# Fitting a nanobody to the strands and helices of a zinc-ribbon protein

This site poses two chemical problems at once. Its methionine, leucine and aromatic side chains offer greasy surface to cover, while the exposed backbone between them needs hydrogen-bond partners wherever water is displaced. The target is a zinc-ribbon domain-containing protein from Sphingomonadaceae, and the binder is a nanobody. All structures and binding outcomes here come from computation rather than measurement.

Target sequence: MQWSDKGFMLPTCIFEAATLHYSIEAVCACRHSARFETKTLWWHFHRRSWDDRLGPAQQRFWCRVCRSKLKRKIRPAKLGLVRWAQGDFELAWPDERTWKEAVRRVR

Starting nanobody: QLQLVESGGGLVQAGGSLRLSCTASGSTYLMGWFRQGPGKEREFVASIILRYGLRYYVDSVKGRFTISRDNAKNTLYLQMNSLKSEDTAVYYCAAKTEPPGPRFAHWGKGTRVTVSS

The predicted pose of the binder on its target:
Amino acid sequence: MQWSDKGFMLPTCIFEAATLHYSIEAVCACRHSARFETKTLWWHFHRRSWDDRLGPAQQRFWCRVCRSKLKRKIRPAKLGLVRWAQGDFELAWPDERTWKEAVRRVR
Amino acid sequence: QLQLVESGGGLVQAGGSLRLSCTASGSTYLMGWFRQGPGKEREFVASIILRYGLRYYVDSVKGRFTISRDNAKNTLYLQMNSLKSEDTAVYYCAAKTEPPGPRFAHWGKGTRVTVSS
Repeated sequence: MQWSDKGFMLPTCIFEAATLHYSIEAVCACRHSARFETKTLWWHFHRRSWDDRLGPAQQRFWCRVCRSKLKRKIRPAKLGLVRWAQGDFELAWPDERTWKEAVRRVR
Repeated sequence: QLQLVESGGGLVQAGGSLRLSCTASGSTYLMGWFRQGPGKEREFVASIILRYGLRYYVDSVKGRFTISRDNAKNTLYLQMNSLKSEDTAVYYCAAKTEPPGPRFAHWGKGTRVTVSS
């Protein structure tokens, strides 16, 4: 977690974004974007043992539109933090025990 | 509008301890402490996400400072141990009432802490 002198709390990973009630928006250079709910996105990474820091996490995304048109995976230009909203994809939710245990381990 | 009232600042010798308090007039989601030393920009010290009990500290205070909350009194504490001259600053309580968005929206007037050698 990082902070600005203007009082921003800036999550550095998907887990922190979920605890602050953000969603993540992946934006491609082709201008298409997709939104991801962060608790379900966290679980998607966690069960695969993927690094959920926002830098490394960006490498796990590709633009669906570019894949369809260009037949290759193009990583998004950025991952942005946006106000919480339901994601554009149906990702599985962690069960309540799994989420509570993850929170307890960071305490 | 949410009001935050700090107390507990004062003069203390290096190596000593001090406890700051901040009482909030209403419910909060996120509370924290910031400080501004002489000639320096305001910096983050510690925060707590109240729903999850998640605590965060700037590296320079880890192991020395402890943030805690008394939910019944709606009061945030900062226990400061092993104080150093570098900890001399005005300490500000900050809060956010709702989870969406990144910004601490409410600030106290501050309480002065002076650490003498």

Numbering runs sequentially along each chain, without an antibody scheme. Each trial alters the baseline, the best design so far.

At the start, the binder's CDR2 loop lies against the target's helices, and CDR1 reaches target Thr19. CDR3 and the neighboring framework meet the target's N-terminal strands, around Trp3, Gly7 and Phe8.

## CDR2 and its flanking strands

The first trial is Y56F, and the predicted grip on the target loosens sharply. Binder Tyr56 rests against target Met1 and Met9, whereas the variant cannot be placed reliably. Only the hydroxyl is removed, so it presumably matters, although these nonpolar contacts do not say why.

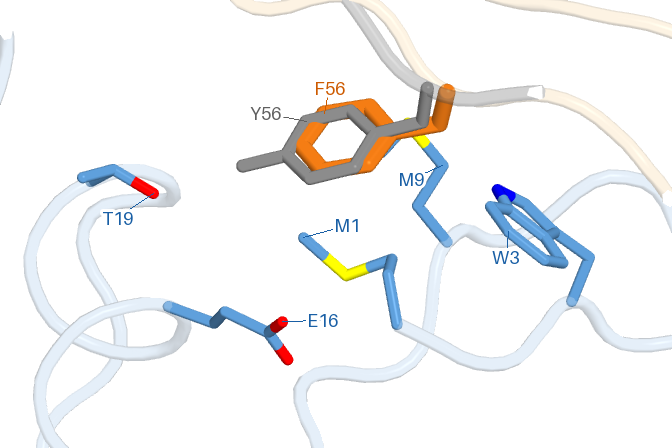
Y56F near target Met1, Trp3 and Met9, with the old side chain gray, the new one orange and target residues blue. The close-ups each come from a single predicted structure, whose polar contacts are dashed; the text counts only contacts that most of the models share.

Should the binder carry S47Y and Y52I, its affinity is expected to fall steeply. Binder Ser47 only grazes target Trp3 and Met9. Binder Tyr52 lies against target Thr19, Trp99 and Val103, and its backbone hydrogen-bonds to target Arg107. No convincing complex emerges afterward, and either crowding at 47 or loss of the ring at 52 could be responsible.

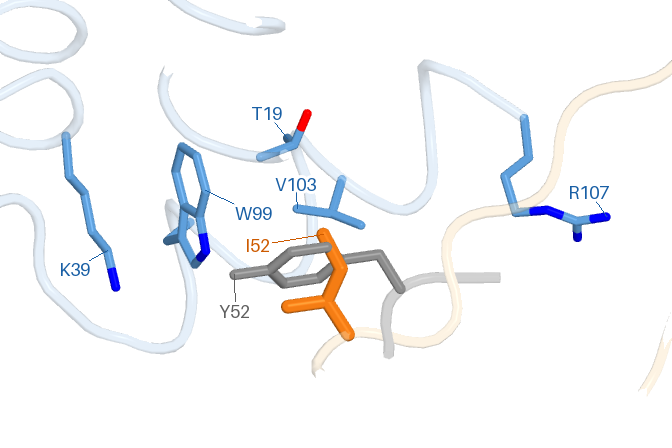
Y52I among target Thr19, Trp99, Val103 and Arg107.

Think of Y52D as a large downgrade to predicted binding. Again there is no dependable binding arrangement. Aspartate puts a short, charged group where a broad ring covers target Trp99 and Val103, probably sacrificing nonpolar contact while resisting burial.

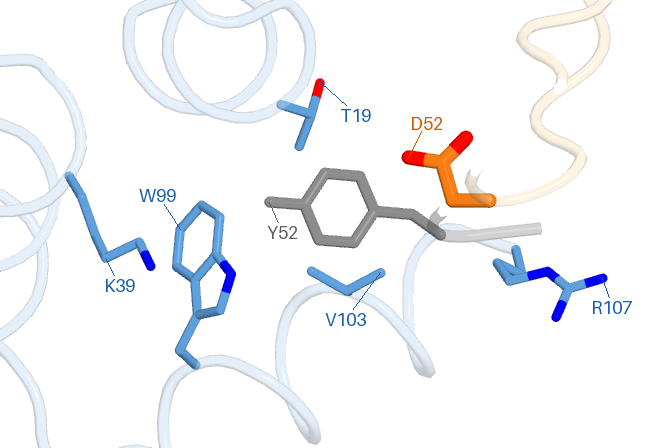
Y52D with target Thr19, Lys39, Trp99 and Val103.

## The surface facing target Phe8 and Met9

Computed affinity following L30V and S47G turns out higher, and both replacements enter the baseline. Binder Val30 keeps leucine's contact with target Met9, while Gly47 gives up serine's faint touch on the target. Elsewhere, binder Tyr29 and Pro100 gain contact with target His21, and binder Lys96 hydrogen-bonds to target Tyr22, though binder Leu54 leaves target Val103. Smaller side chains may let the surfaces settle together, but neither replacement can be credited alone.

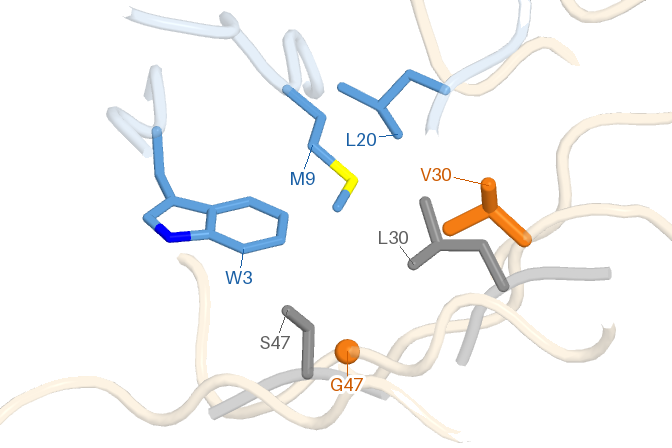
L30V and S47G beside target Trp3, Met9 and Leu20.

R103K is predicted to be a wash, so the baseline keeps its arginine. Both side chains lean on target Phe8, suggesting that either long, flexible cation serves here. A hydrogen bond from binder Tyr52 to target Trp99 disappears at no evident cost.

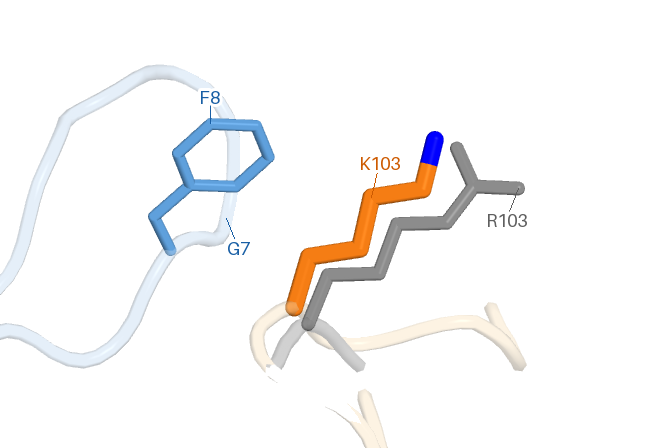
R103K next to target Gly7 and Phe8.

With P100G, P102R and F104L together, the modelled grip tightens, and all three are carried forward. Binder Pro100 rests on target His21, whereas Gly100 makes a backbone-to-backbone hydrogen bond with target Leu20. Glycine has the amide hydrogen and flexibility that proline lacks, which may explain the gain, though this trial does not isolate it.

Binder position 102 exchanges a backbone hydrogen bond to target Tyr22 for a glancing contact with Leu81. In this model, binder Leu104 meets target Lys6, giving up phenylalanine's contacts with target Trp3, Gly7 and Met9 and its backbone bond to Gly7.

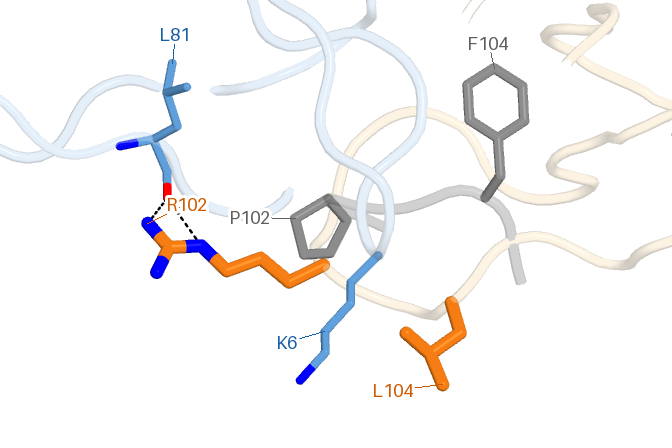
F104L and P102R near target Lys6 and Leu81, with the old binder laid onto the new pose.

Should the binder take on G32D, G53A and L54Y, its predicted affinity drops a long way. Binder Gly32 has no persistent target contact, Gly53 brushes target Arg107, and Leu54 nestles among target Thr19, Val103, Val106 and Arg107. The variant finds no reliable placement. A buried charge, a strained turn or an oversized ring could each account for that.

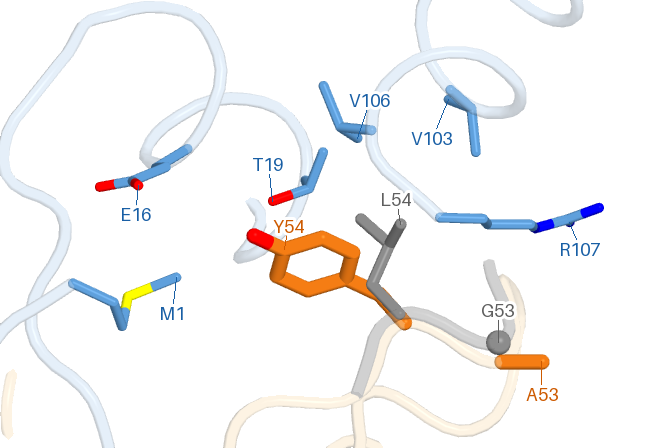
L54Y and G53A laid onto the earlier design's pose, near target Thr19, Val103, Val106 and Arg107.

Think of K96M as an upgrade to predicted binding, and it joins the baseline. Binder Lys96 lies against target Phe8, while Met96 meets target Met9. Methionine offers similar reach without a charge, which plausibly suits this greasy strand. Binder Val30 also gains target Trp3, and binder Arg103 moves away from the like charge of target Arg83. Binder Glu41 approaches target Asp5, an apparently tolerable repulsion.

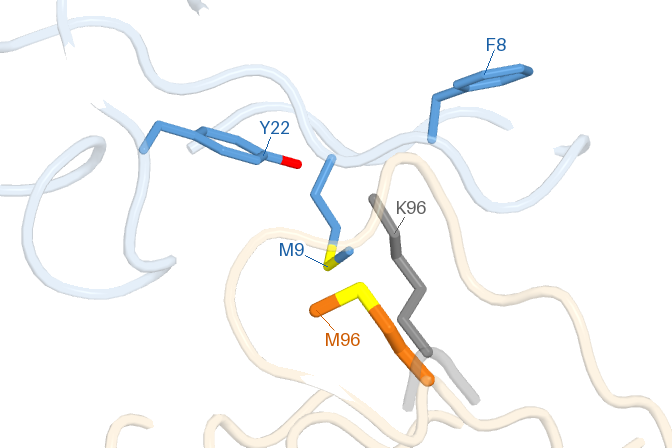
K96M among target Phe8, Met9 and Tyr22.

Modelled affinity following R103W turns out lower. Tryptophan contacts target Phe8 just as arginine does, while binder Trp107 gains target Lys6 and binder Phe34 loses target Asp5. Since lysine is tolerated here, the position seems to prefer flexibility or positive charge over a large ring.

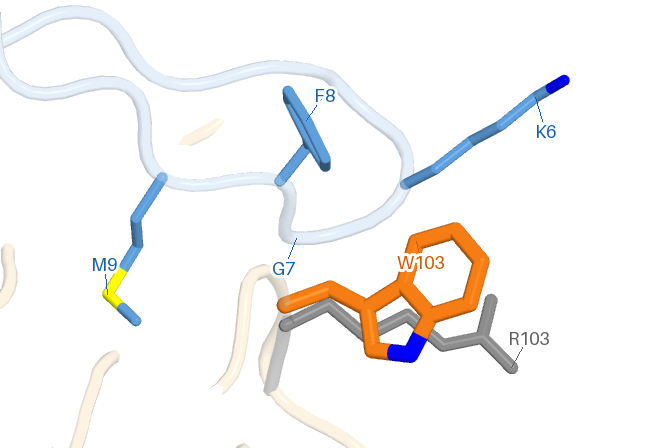
R103W alongside target Lys6, Gly7, Phe8 and Met9.

## The target backbone from Thr19 to Tyr22

For P99L with G101N, the prediction is a severe impairment. Binder Pro99 sits against target His21, and the backbone of binder Gly101 hydrogen-bonds to target Tyr22. Afterward, Leu99 has no stable partner and Asn101 merely skims target Arg83. The binder shifts, and its Tyr29 loses a hydrogen bond to the backbone of target Thr19. The proline, the glycine or both probably maintain a loop shape that fits here.

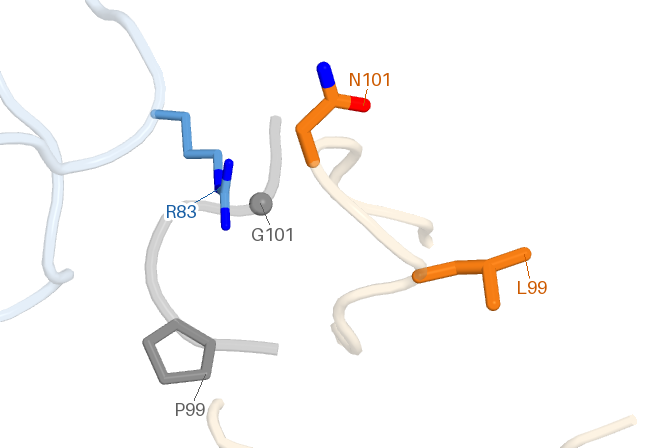
G101N and P99L near target Arg83, with the old binder laid onto the new pose.

The computed grip of the variant with Y29R and G100A loosens greatly. Binder Tyr29 bonds to the backbone of target Thr19 and covers Leu20, but Arg29 hardly reaches target His21. Binder Ala100 touches target Tyr22 and lacks glycine's backbone bond to Leu20. Anchors on adjacent target residues vanish together, so their shares of the loss cannot be separated.

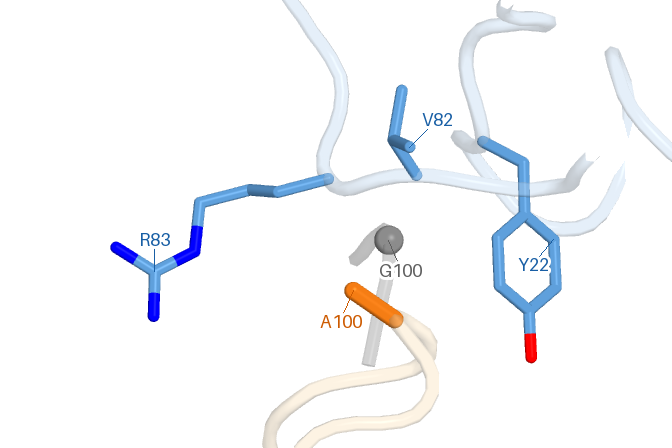
G100A near target Tyr22, Val82 and Arg83, with the old binder superposed on the new pose.

## CDR3 and CDR2 across the strands and helices

Should the binder carry I49V and R103W, its expected affinity falls substantially. Binder Val49 retains isoleucine's contact with target Leu20, but Trp103 keeps little of arginine's contact with target Phe8. In the current baseline, binder Leu104 touches target Trp3 and pairs with the backbone of Gly7, and the variant loses both interactions. Binder Arg42 also loses its bond to the backbone of target Asp5. R103W alone does less harm, suggesting that shortening residue 49 adds to the cost.

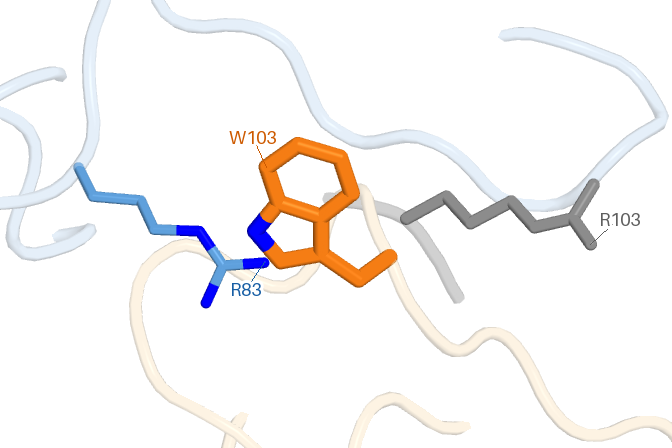
R103W and target Arg83, with the old binder laid onto the new pose.

Think of V30I, Y52H and L104D as a major downgrade to modelled binding. The binder shifts, and its Ile30 keeps target Met9 but trades Trp3 for Leu20. Binder His52 bonds to the backbone of target Thr19 and still meets Trp99, yet loses Val103 and Arg107. Binder Asp104 abandons target Trp3, Gly7 and Met9 for Lys6. A carboxylate probably suits that nonpolar patch poorly, though any of the replacements may contribute.

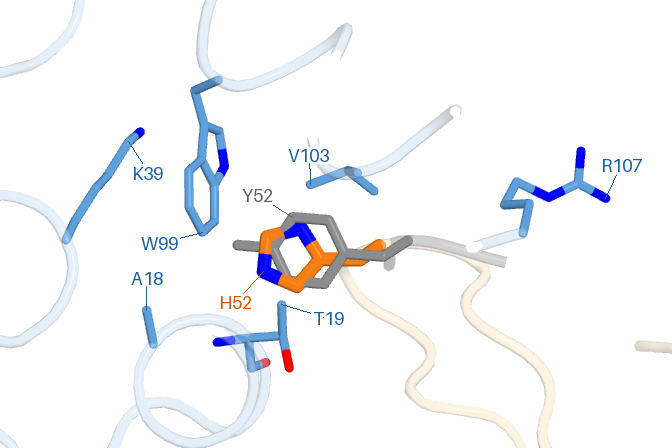
Y52H among target Thr19, Trp99, Val103 and Arg107.

Predicted affinity following L104Q comes out lower. Binder Leu104 covers target Trp3, Gly7 and Met9 and makes the backbone bond to Gly7, whereas Gln104 only brushes target Phe8. Binder Met96 loses target Met9 too, and new contacts to that methionine from binder Ile49 and Tyr56 apparently do not compensate. This single replacement argues for a hydrophobic side chain at 104.

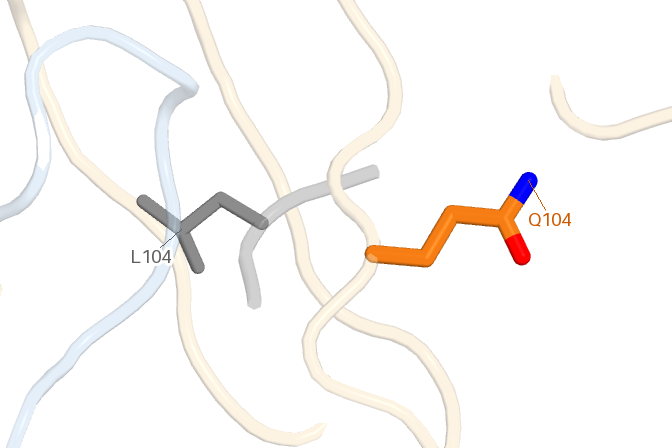
L104Q with the old binder laid onto the new pose and no target residue close enough to draw.

G47D with G100I brings a heavy predicted impairment. Binder Gly47 lies just within reach of target Trp3, and Gly100 pairs with the backbone of target Leu20. The variant yields no trustworthy complex. Aspartate may put charge too near the indole, and branched isoleucine may forbid the loop conformation that glycine allows.

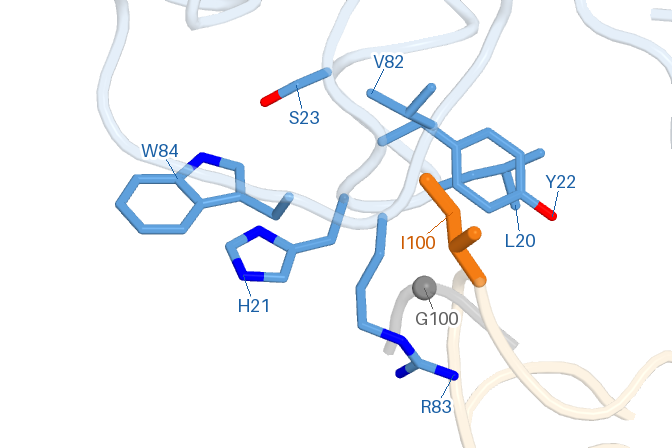
G100I laid onto the earlier design's pose, near target Leu20, His21, Tyr22 and Arg83.

The predicted grip of the Y52M variant loosens markedly. Binder Met52 preserves tyrosine's contacts with target Thr19 and Val103 and the backbone bond to Arg107, but no longer meets target Trp99. A new backbone bond between binder Arg102 and target Met9 does not rescue it. Taken with the other replacements at 52, this suggests that tyrosine's broad ring supplies something that hydrophobicity alone cannot.

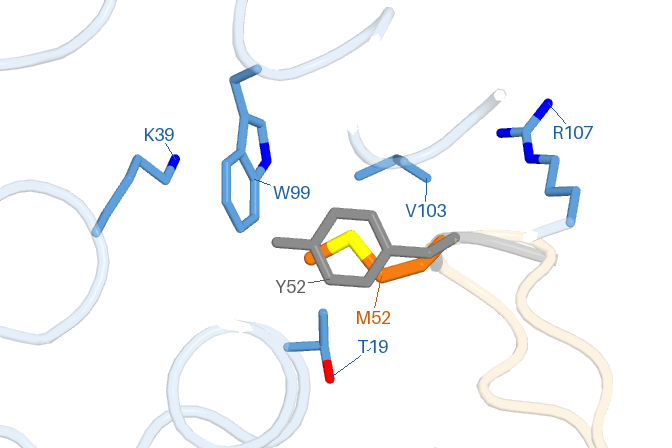
Y52M beside target Thr19, Trp99, Val103 and Arg107.

## The interface as a whole

The best design carries L30V, S47G, K96M, P100G, P102R and F104L. It is predicted to bind far better than the starting nanobody, with a confidently modelled interface.

Its sequence: QLQLVESGGGLVQAGGSLRLSCTASGSTYVMGWFRQGPGKEREFVAGIILRYGLRYYVDSVKGRFTISRDNAKNTLYLQMNSLKSEDTAVYYCAAMTEPGGRRLAHWGKGTRVTVSS

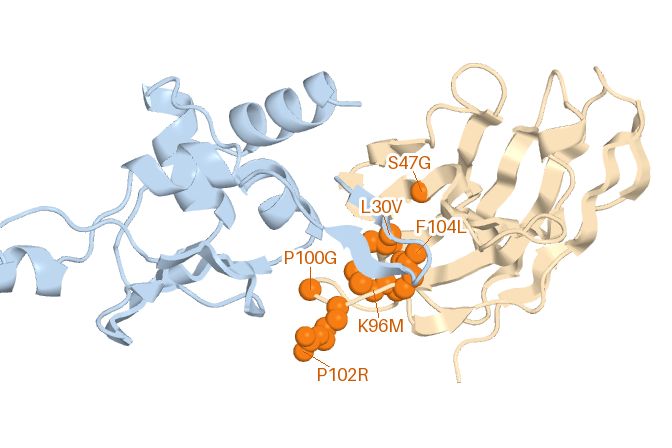
The whole final complex, with the target pale blue, the binder pale orange and side chains that differ from the start as orange spheres.

Against the target's strands, the predictions favor moderately sized nonpolar side chains. Binder Val30, Met96 and Leu104 gather around target Met9, while binder Phe44 and Tyr56 meet target Trp3. A flexible cation at binder position 103 suits target Phe8. Against the helices, the favored arrangement keeps binder Tyr52 on target Trp99, supported by the aliphatic Ile49 and Leu54 of the binder.

The favored design also answers the target's polar groups, with hydrogen bonds from binder Tyr29, Arg42, Gly100, Gly101 and Leu104 to target Thr19, Asp5, Leu20, Tyr22 and Gly7, respectively. Keeping binder position 47 small and preserving Pro99, Gly100 and Gly101 looks prudent, although that evidence comes from combined replacements. In the binder, the predictions disfavor replacing Tyr52, removing the hydroxyl of Tyr56, putting tryptophan at 103, or placing a polar side chain at 104.